# Substitutions in a minibinder against an MSMEG_0570 family protein

## The starting design and its contacts

The starting design is a 65-residue minibinder that lays two helices against an MSMEG_0570 family nitrogen starvation response protein from Gammaproteobacteria. All structures and binding outcomes described here come from computation, not from measurement.

Target sequence: MPALNFKVRWPDGSIDVCYSPSTVLHEYLKETQCYSVSEFLTRARSALNEASARVERKYGYQCSSAMDQLGRINMKAAKFNQDDDGRVEIISITP

Starting design: SFENMSRADQISYLRELIEEADHFIRRDREASRGSPMYEQYQMDIRAFRRAKRRLERLLRRVENQ

Computed backbone of the complex, before any changes:
Amino acid sequence: MPALNFKVRWPDGSIDVCYSPSTVLHEYLKETQCYSVSEFLTRARSALNEASARVERKYGYQCSSAMDQLGRINMKAAKFNQDDDGRVEIISITP
Amino acid sequence: SFENMSRADQISYLRELIEEADHFIRRDREASRGSPMYEQYQMDIRAFRRAKRRLERLLRRVENQ
């Protein structure tokens, strides 16, 4: 159950490399897929919350890295209109 | 369940968990540098270290069966 990085391109063209401590990310985001900012947020929140839950079940402690990543995503997304104006592209998902 | 695995599979599984815990410790150490979440990361690191020690003890017992 290896950790993953997911590289995303935001509507302004900027690129972030994001972290997930669980492969469960694949159940929520697809490589090469584009999402509205709001849909990306919904999927990323679900994926990182589930990733944290899986780490907690195995080791007994909530995963701060997942929550830190979600916070960073929320802060970045707040810079964009969350209706349908912009797209977030999932460039790659790698171990 | 773990008790139903072969001895070889038990050893392999425990080694995977120990390696994963080491990964999380290393990553959390790096991520904590200069972070406002430093204390949260340190709590995680301590928890992973405790889990790793427990797993290492179990691995030694299984290896010595």

On the binder's first helix, Leu17 makes a backbone hydrogen bond with target Tyr59. Glu20 lies against that tyrosine, hydrogen-bonds to it and forms a salt bridge with Lys58. His23, Phe24 and Arg27 extend the contact over target Ala3, Tyr19, Pro21 and Val55. From the connecting loop and second helix, binder Met37, Gln40, Tyr41, Met43, Asp44 and Ala47 cover the target from Tyr61 to Asp68, while Phe48 rests on Val55 and Tyr59.

Each variant is compared with the template, the best design up to that point. Substituted positions always belong to the binder.

## The Tyr59 patch and the Ser64 region

With isoleucine in place of Phe24, the modelled interface deteriorates sharply. The phenyl ring spans target Pro21, Val55 and Tyr59, whereas isoleucine only grazes the last two. Binder His23 also loses its hydrogen bond to target Tyr19. The smaller, branched side chain probably cannot cover this nonpolar patch.

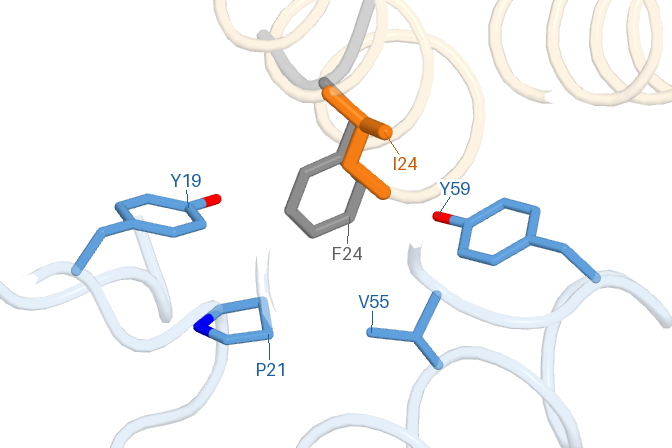
Isoleucine (orange) in place of Phe24 (gray), with target Tyr19, Pro21, Val55 and Tyr59 in blue. Here and below, any dashes link polar atoms that lie close in one sampled model; some don't hold up in repeat predictions, and the text doesn't count them.

Tyrosine in place of Asp44 is expected to reduce affinity greatly. Aspartate fits against target Tyr61 and Ser64 and hydrogen-bonds to the serine, including its backbone. The variant cannot be placed reliably on the target, so its contacts are unknown, but a bulky ring is unlikely to reproduce the bonding of a compact carboxylate.

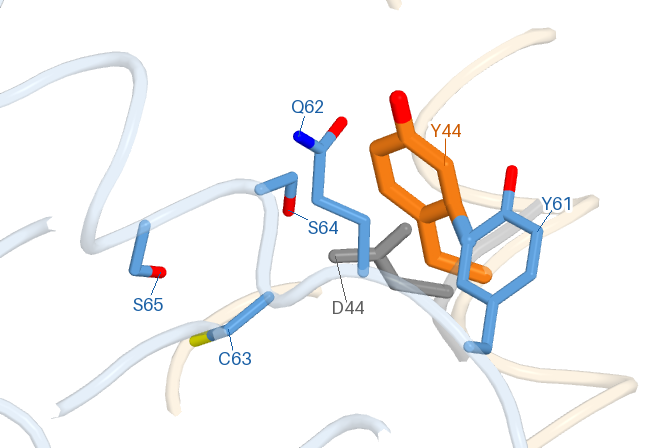
Tyrosine in place of Asp44, with target residues Tyr61 through Ser65.

The modelled interface improves with phenylalanine in place of Leu55. Leucine hardly reaches target Tyr59, but the new ring packs against it. This added aromatic contact seems to outweigh the loss of the hydrogen bond between binder His23 and target Tyr19. The variant becomes the template.

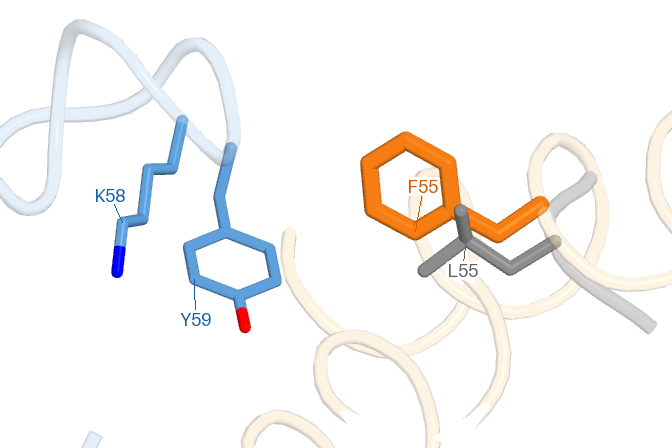
Phenylalanine in place of Leu55, beside target Lys58 and Tyr59.

Valine in place of Ala21, together with leucine in place of Phe24, is expected to reduce affinity substantially. In the template, Ala21 just brushes target Tyr59 and Phe24 covers the nonpolar patch. No dependable binding arrangement emerges for the variant. Removal of the ring is a plausible cause, given the isoleucine result, although crowding by valine cannot be excluded.

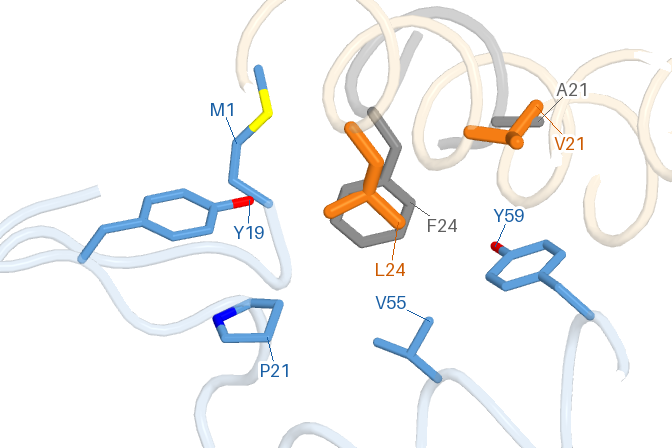
Valine in place of Ala21 and leucine in place of Phe24, with target Met1, Tyr19, Pro21, Val55 and Tyr59.

Aspartate in place of Met37 makes the modelled interface deteriorate severely. Methionine reaches from the binder's loop to target Ser64 and Asp68, and without it the position of the binder is uncertain. The substitution may both remove that packing and bring two negative charges together.

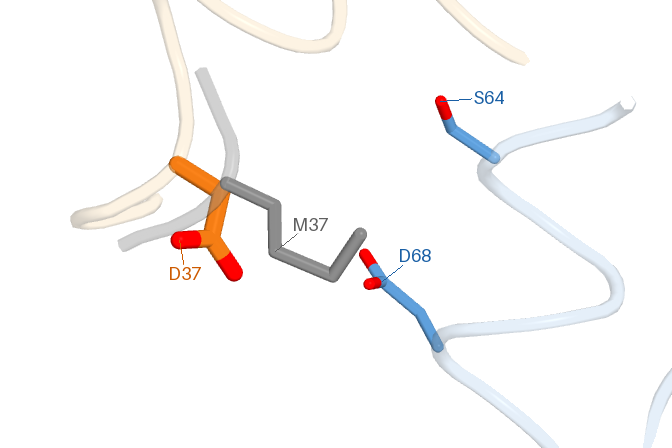
Aspartate in place of Met37, near target Ser64 and Asp68.

A variant with glycine in place of Ala21 and serine in place of Phe55 is expected to reduce affinity considerably. Both original residues touch target Tyr59, and neither replacement keeps a consistent contact. Binder Leu17 gains packing with target Lys58 and Tyr59 but loses its backbone hydrogen bond. Serine gives up the aromatic contact and glycine tends to loosen helices, so either could contribute.

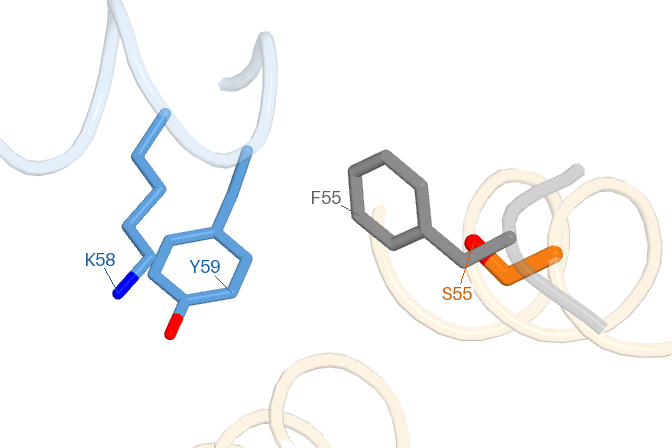
Serine in place of Phe55, near target Lys58 and Tyr59.

## The Tyr19 edge and the target's N-terminus

When tyrosine in place of Arg27 is combined with tryptophan in place of Ala51, the modelled interface deteriorates markedly. Tyr27 keeps the arginine's contact with target Tyr19 and adds Ser65. Trp51 rests on target Tyr59 as alanine does, and also touches Gly60 and hydrogen-bonds to the Tyr59 backbone. These apparent gains do not explain the outcome, which cannot be assigned to either substitution.

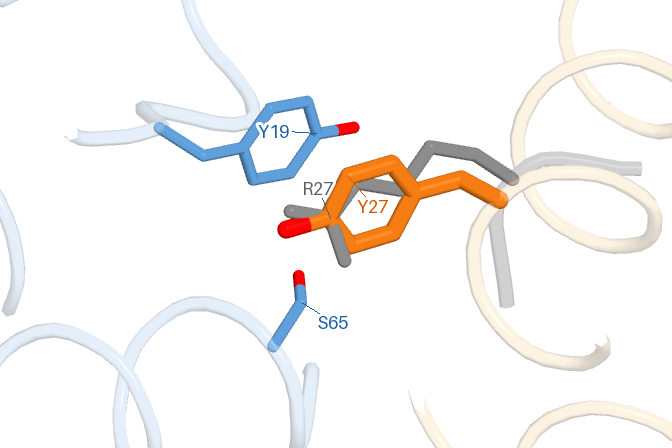
Tyrosine in place of Arg27, with target Tyr19 and Ser65.

Aspartate in place of Glu20 is expected to enhance affinity. The shorter side chain gives up the salt bridge with target Lys58 and the contacts with Tyr59, and settles against Pro2. Binder His23 and Phe24 now meet Pro2 as well, although Phe24 leaves Val55. A closer fit to the target's N-terminus may be worth more than the salt bridge. Asp20 joins Phe55 in the template.

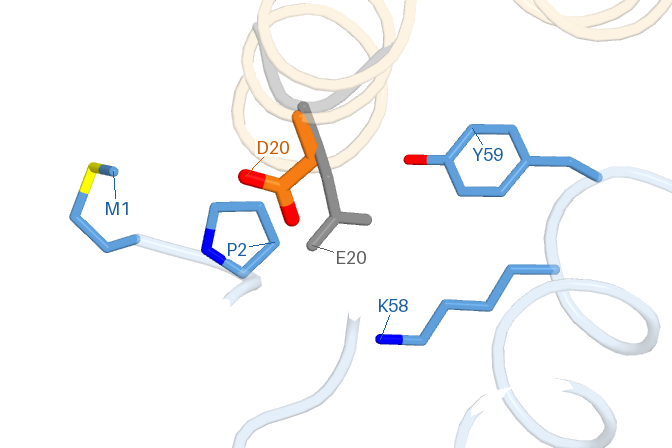
Aspartate in place of Glu20, with target Met1, Pro2, Lys58 and Tyr59.

The modelled interface deteriorates strongly with alanine in place of Arg27. Arginine lies against target Tyr19, while alanine manages only a faint contact with Ala3. Farther away, binder Met37 and Gln40 lose their contacts with target Ser64, and Met43 leaves Tyr61. Support at Tyr19 may therefore help to orient the whole binder.

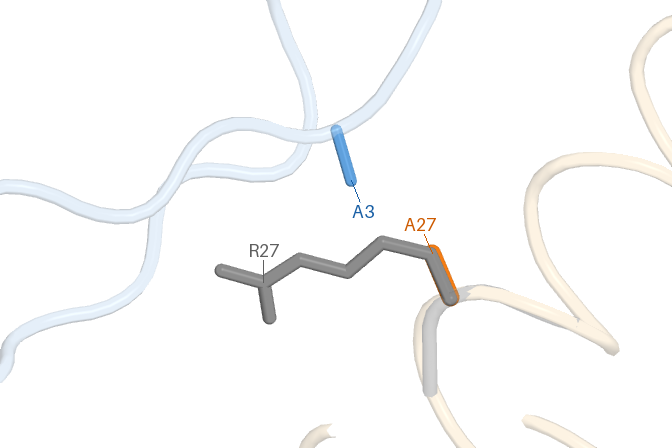
Alanine in place of Arg27 near target Ala3, with the previous binder superimposed on the new pose.

For valine in place of Phe24, the substitution is expected to reduce affinity by a wide margin. Packing with target Pro2, Pro21 and Tyr59 gives way to a marginal contact with Tyr19. Binder Arg27 moves from Tyr19 to target Asn5 and Pro95, and Met37 and Tyr41 lose their packing with Ser64. As with isoleucine and leucine, an aliphatic side chain seems unable to stand in for the ring.

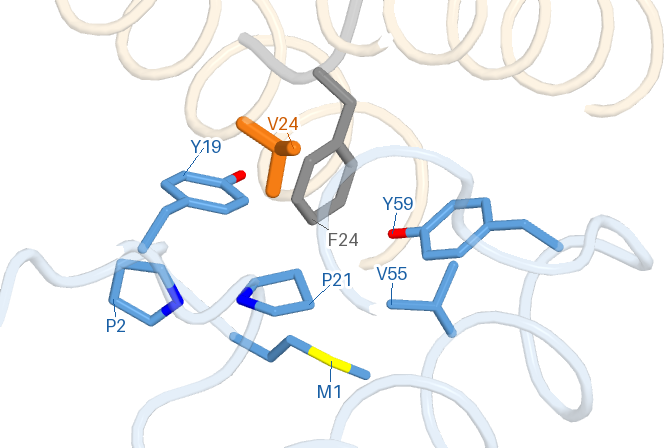
Valine in place of Phe24, with target Met1, Pro2, Tyr19, Pro21, Val55 and Tyr59.

## Around Tyr59 and Tyr61

Tryptophan in place of Phe55 causes the modelled interface to deteriorate greatly. The indole still lies on target Tyr59, and binder Asp20 gains a salt bridge with Lys58 and a hydrogen bond to Tyr59. However, binder Leu17 trades its backbone hydrogen bond for packing, and Met43 and Asp44 no longer pack against target Tyr61. The larger ring may tilt the binder out of its fit.

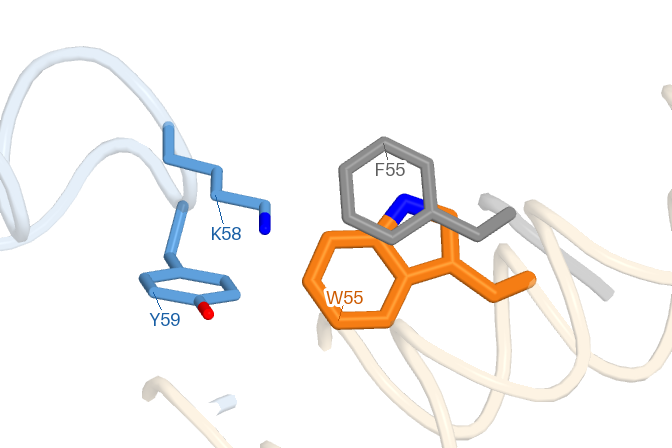
Tryptophan in place of Phe55, beside target Lys58 and Tyr59.

Pairing phenylalanine in place of Met43 with proline in place of Ala51 is expected to reduce affinity steeply. Phe43 scarcely meets target Tyr61, on which methionine rests, while Pro51 keeps the alanine's contact with Tyr59. Binder Asp44 loses its packing with Tyr61 too. Proline lacks the backbone NH that a helix needs and may distort it, but the two effects are not separated.

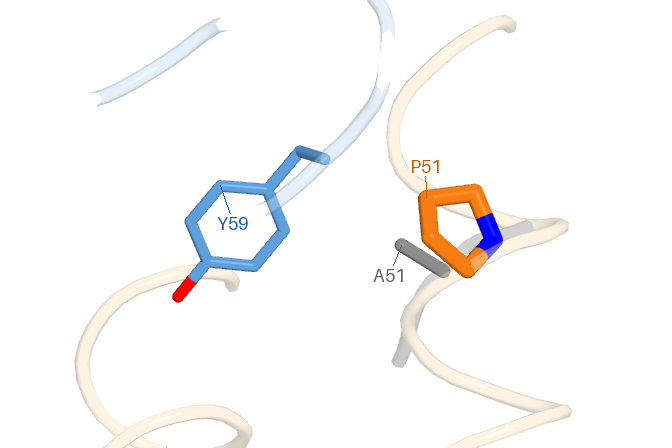
Proline in place of Ala51, next to target Tyr59.

With aspartate in place of Glu16, the modelled interface is essentially unchanged. Neither residue makes a lasting contact with the target, and the charge is preserved. The template keeps Glu16.

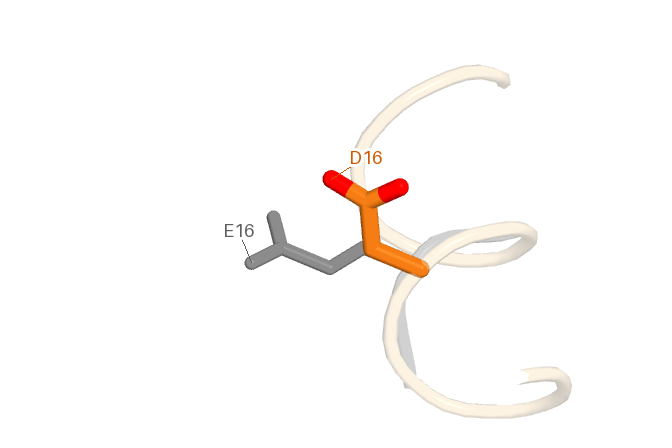
Aspartate in place of Glu16, with no target residue close enough to be drawn.

The modelled interface deteriorates heavily with tryptophan in place of Phe48 and threonine in place of Phe55. Trp48 retains the contacts with target Val55 and Tyr59 and adds Tyr61, but Thr55 falls out of contact. Binder Asp20 gains the Lys58 salt bridge, while Leu17 and Gln40 lose their backbone hydrogen bonds. Loss of the ring at position 55 could account for this, as could the added bulk at position 48.

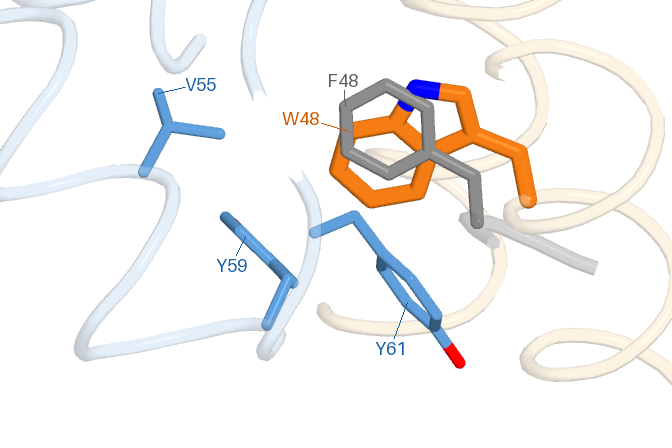
Tryptophan in place of Phe48, with target Val55, Tyr59 and Tyr61.

## Between Tyr19 and Ser65

Leucine in place of Asp28 is expected to reduce affinity a great deal. Aspartate only skims target Ser65, whereas leucine packs against Tyr19. Binder Arg27 shifts from Tyr19 to Ala3, Asp20 leaves Pro2 and Met37 leaves Ser64. The new hydrophobic contact appears to come at the cost of displacing its neighbours.

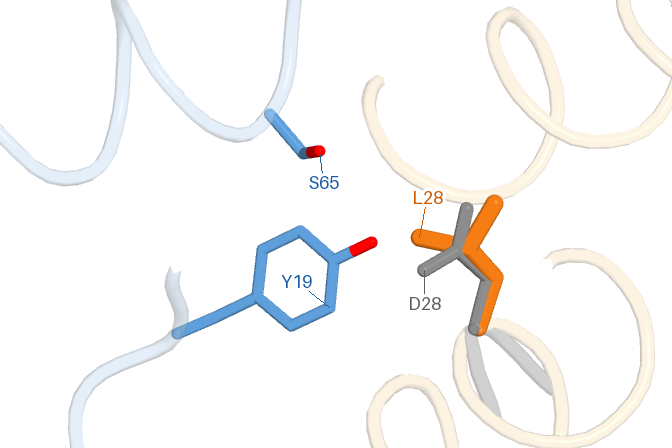
Leucine in place of Asp28 near target Tyr19 and Ser65, with the previous binder superimposed on the new pose.

With histidine in place of Arg27 and alanine in place of Asp28, the modelled interface improves. Histidine takes over the packing against target Tyr19, and alanine makes no regular contact. Binder His23 recovers its hydrogen bond to Tyr19, Leu17 packs against Tyr59, and Asp44 gains a backbone hydrogen bond with Tyr61. Binder Met37, Met43 and Ala51 lose contact with Ser64, Tyr61 and Tyr59, respectively. A compact ring beside a small, helix-favoring residue may seat the first helix better, though neither substitution can be credited alone. Both are carried forward.

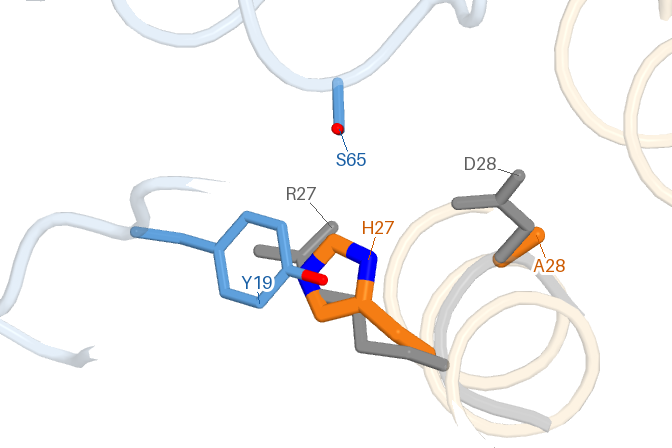
Histidine in place of Arg27 and alanine in place of Asp28, with target Tyr19 and Ser65.

## The resulting design

The best design overall carries Asp20, His27, Ala28 and Phe55. Its interface is modelled with confidence, and it is expected to have much higher affinity than the starting design.

Final design: SFENMSRADQISYLRELIEDADHFIRHAREASRGSPMYEQYQMDIRAFRRAKRRFERLLRRVENQ

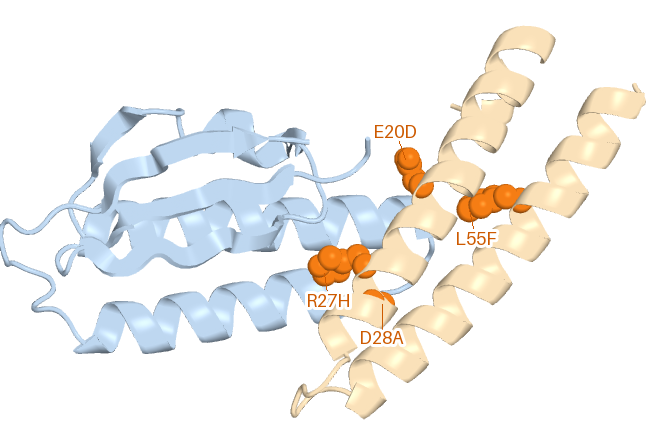
The final complex, with the target in pale blue, the binder in pale orange and the side chains that differ from the start as orange spheres.

## What the target asks of a binder

The predictions favor a nonpolar surround for target Tyr59, supplied by binder Leu17, Phe24, Phe48 and Phe55. Phenylalanine is preferred to smaller aliphatic residues at position 24, where it also covers target Pro2 and Pro21, and to leucine or tryptophan at position 55.

Along the first helix, they favor a short aspartate at position 20, against target Pro2, and histidines at 23 and 27, against Tyr19, with alanine at 28. The Lys58 salt bridge appears dispensable. On the other side, Asp44 provides compact hydrogen bonding to target Tyr61 and Ser64, while binder Met37 and Tyr41 cover Asp68. Tyr41 is retained throughout and so remains untested.

The predictions argue against an acid at position 37, a bulky ring at 44, alanine at 27 and leucine at 28. Variants with glycine or valine at 21, or proline or tryptophan at 51, also fare poorly, though each carries a second substitution. Extra contact is no advantage in itself, since enlarging one side chain can disturb the modelled fit elsewhere.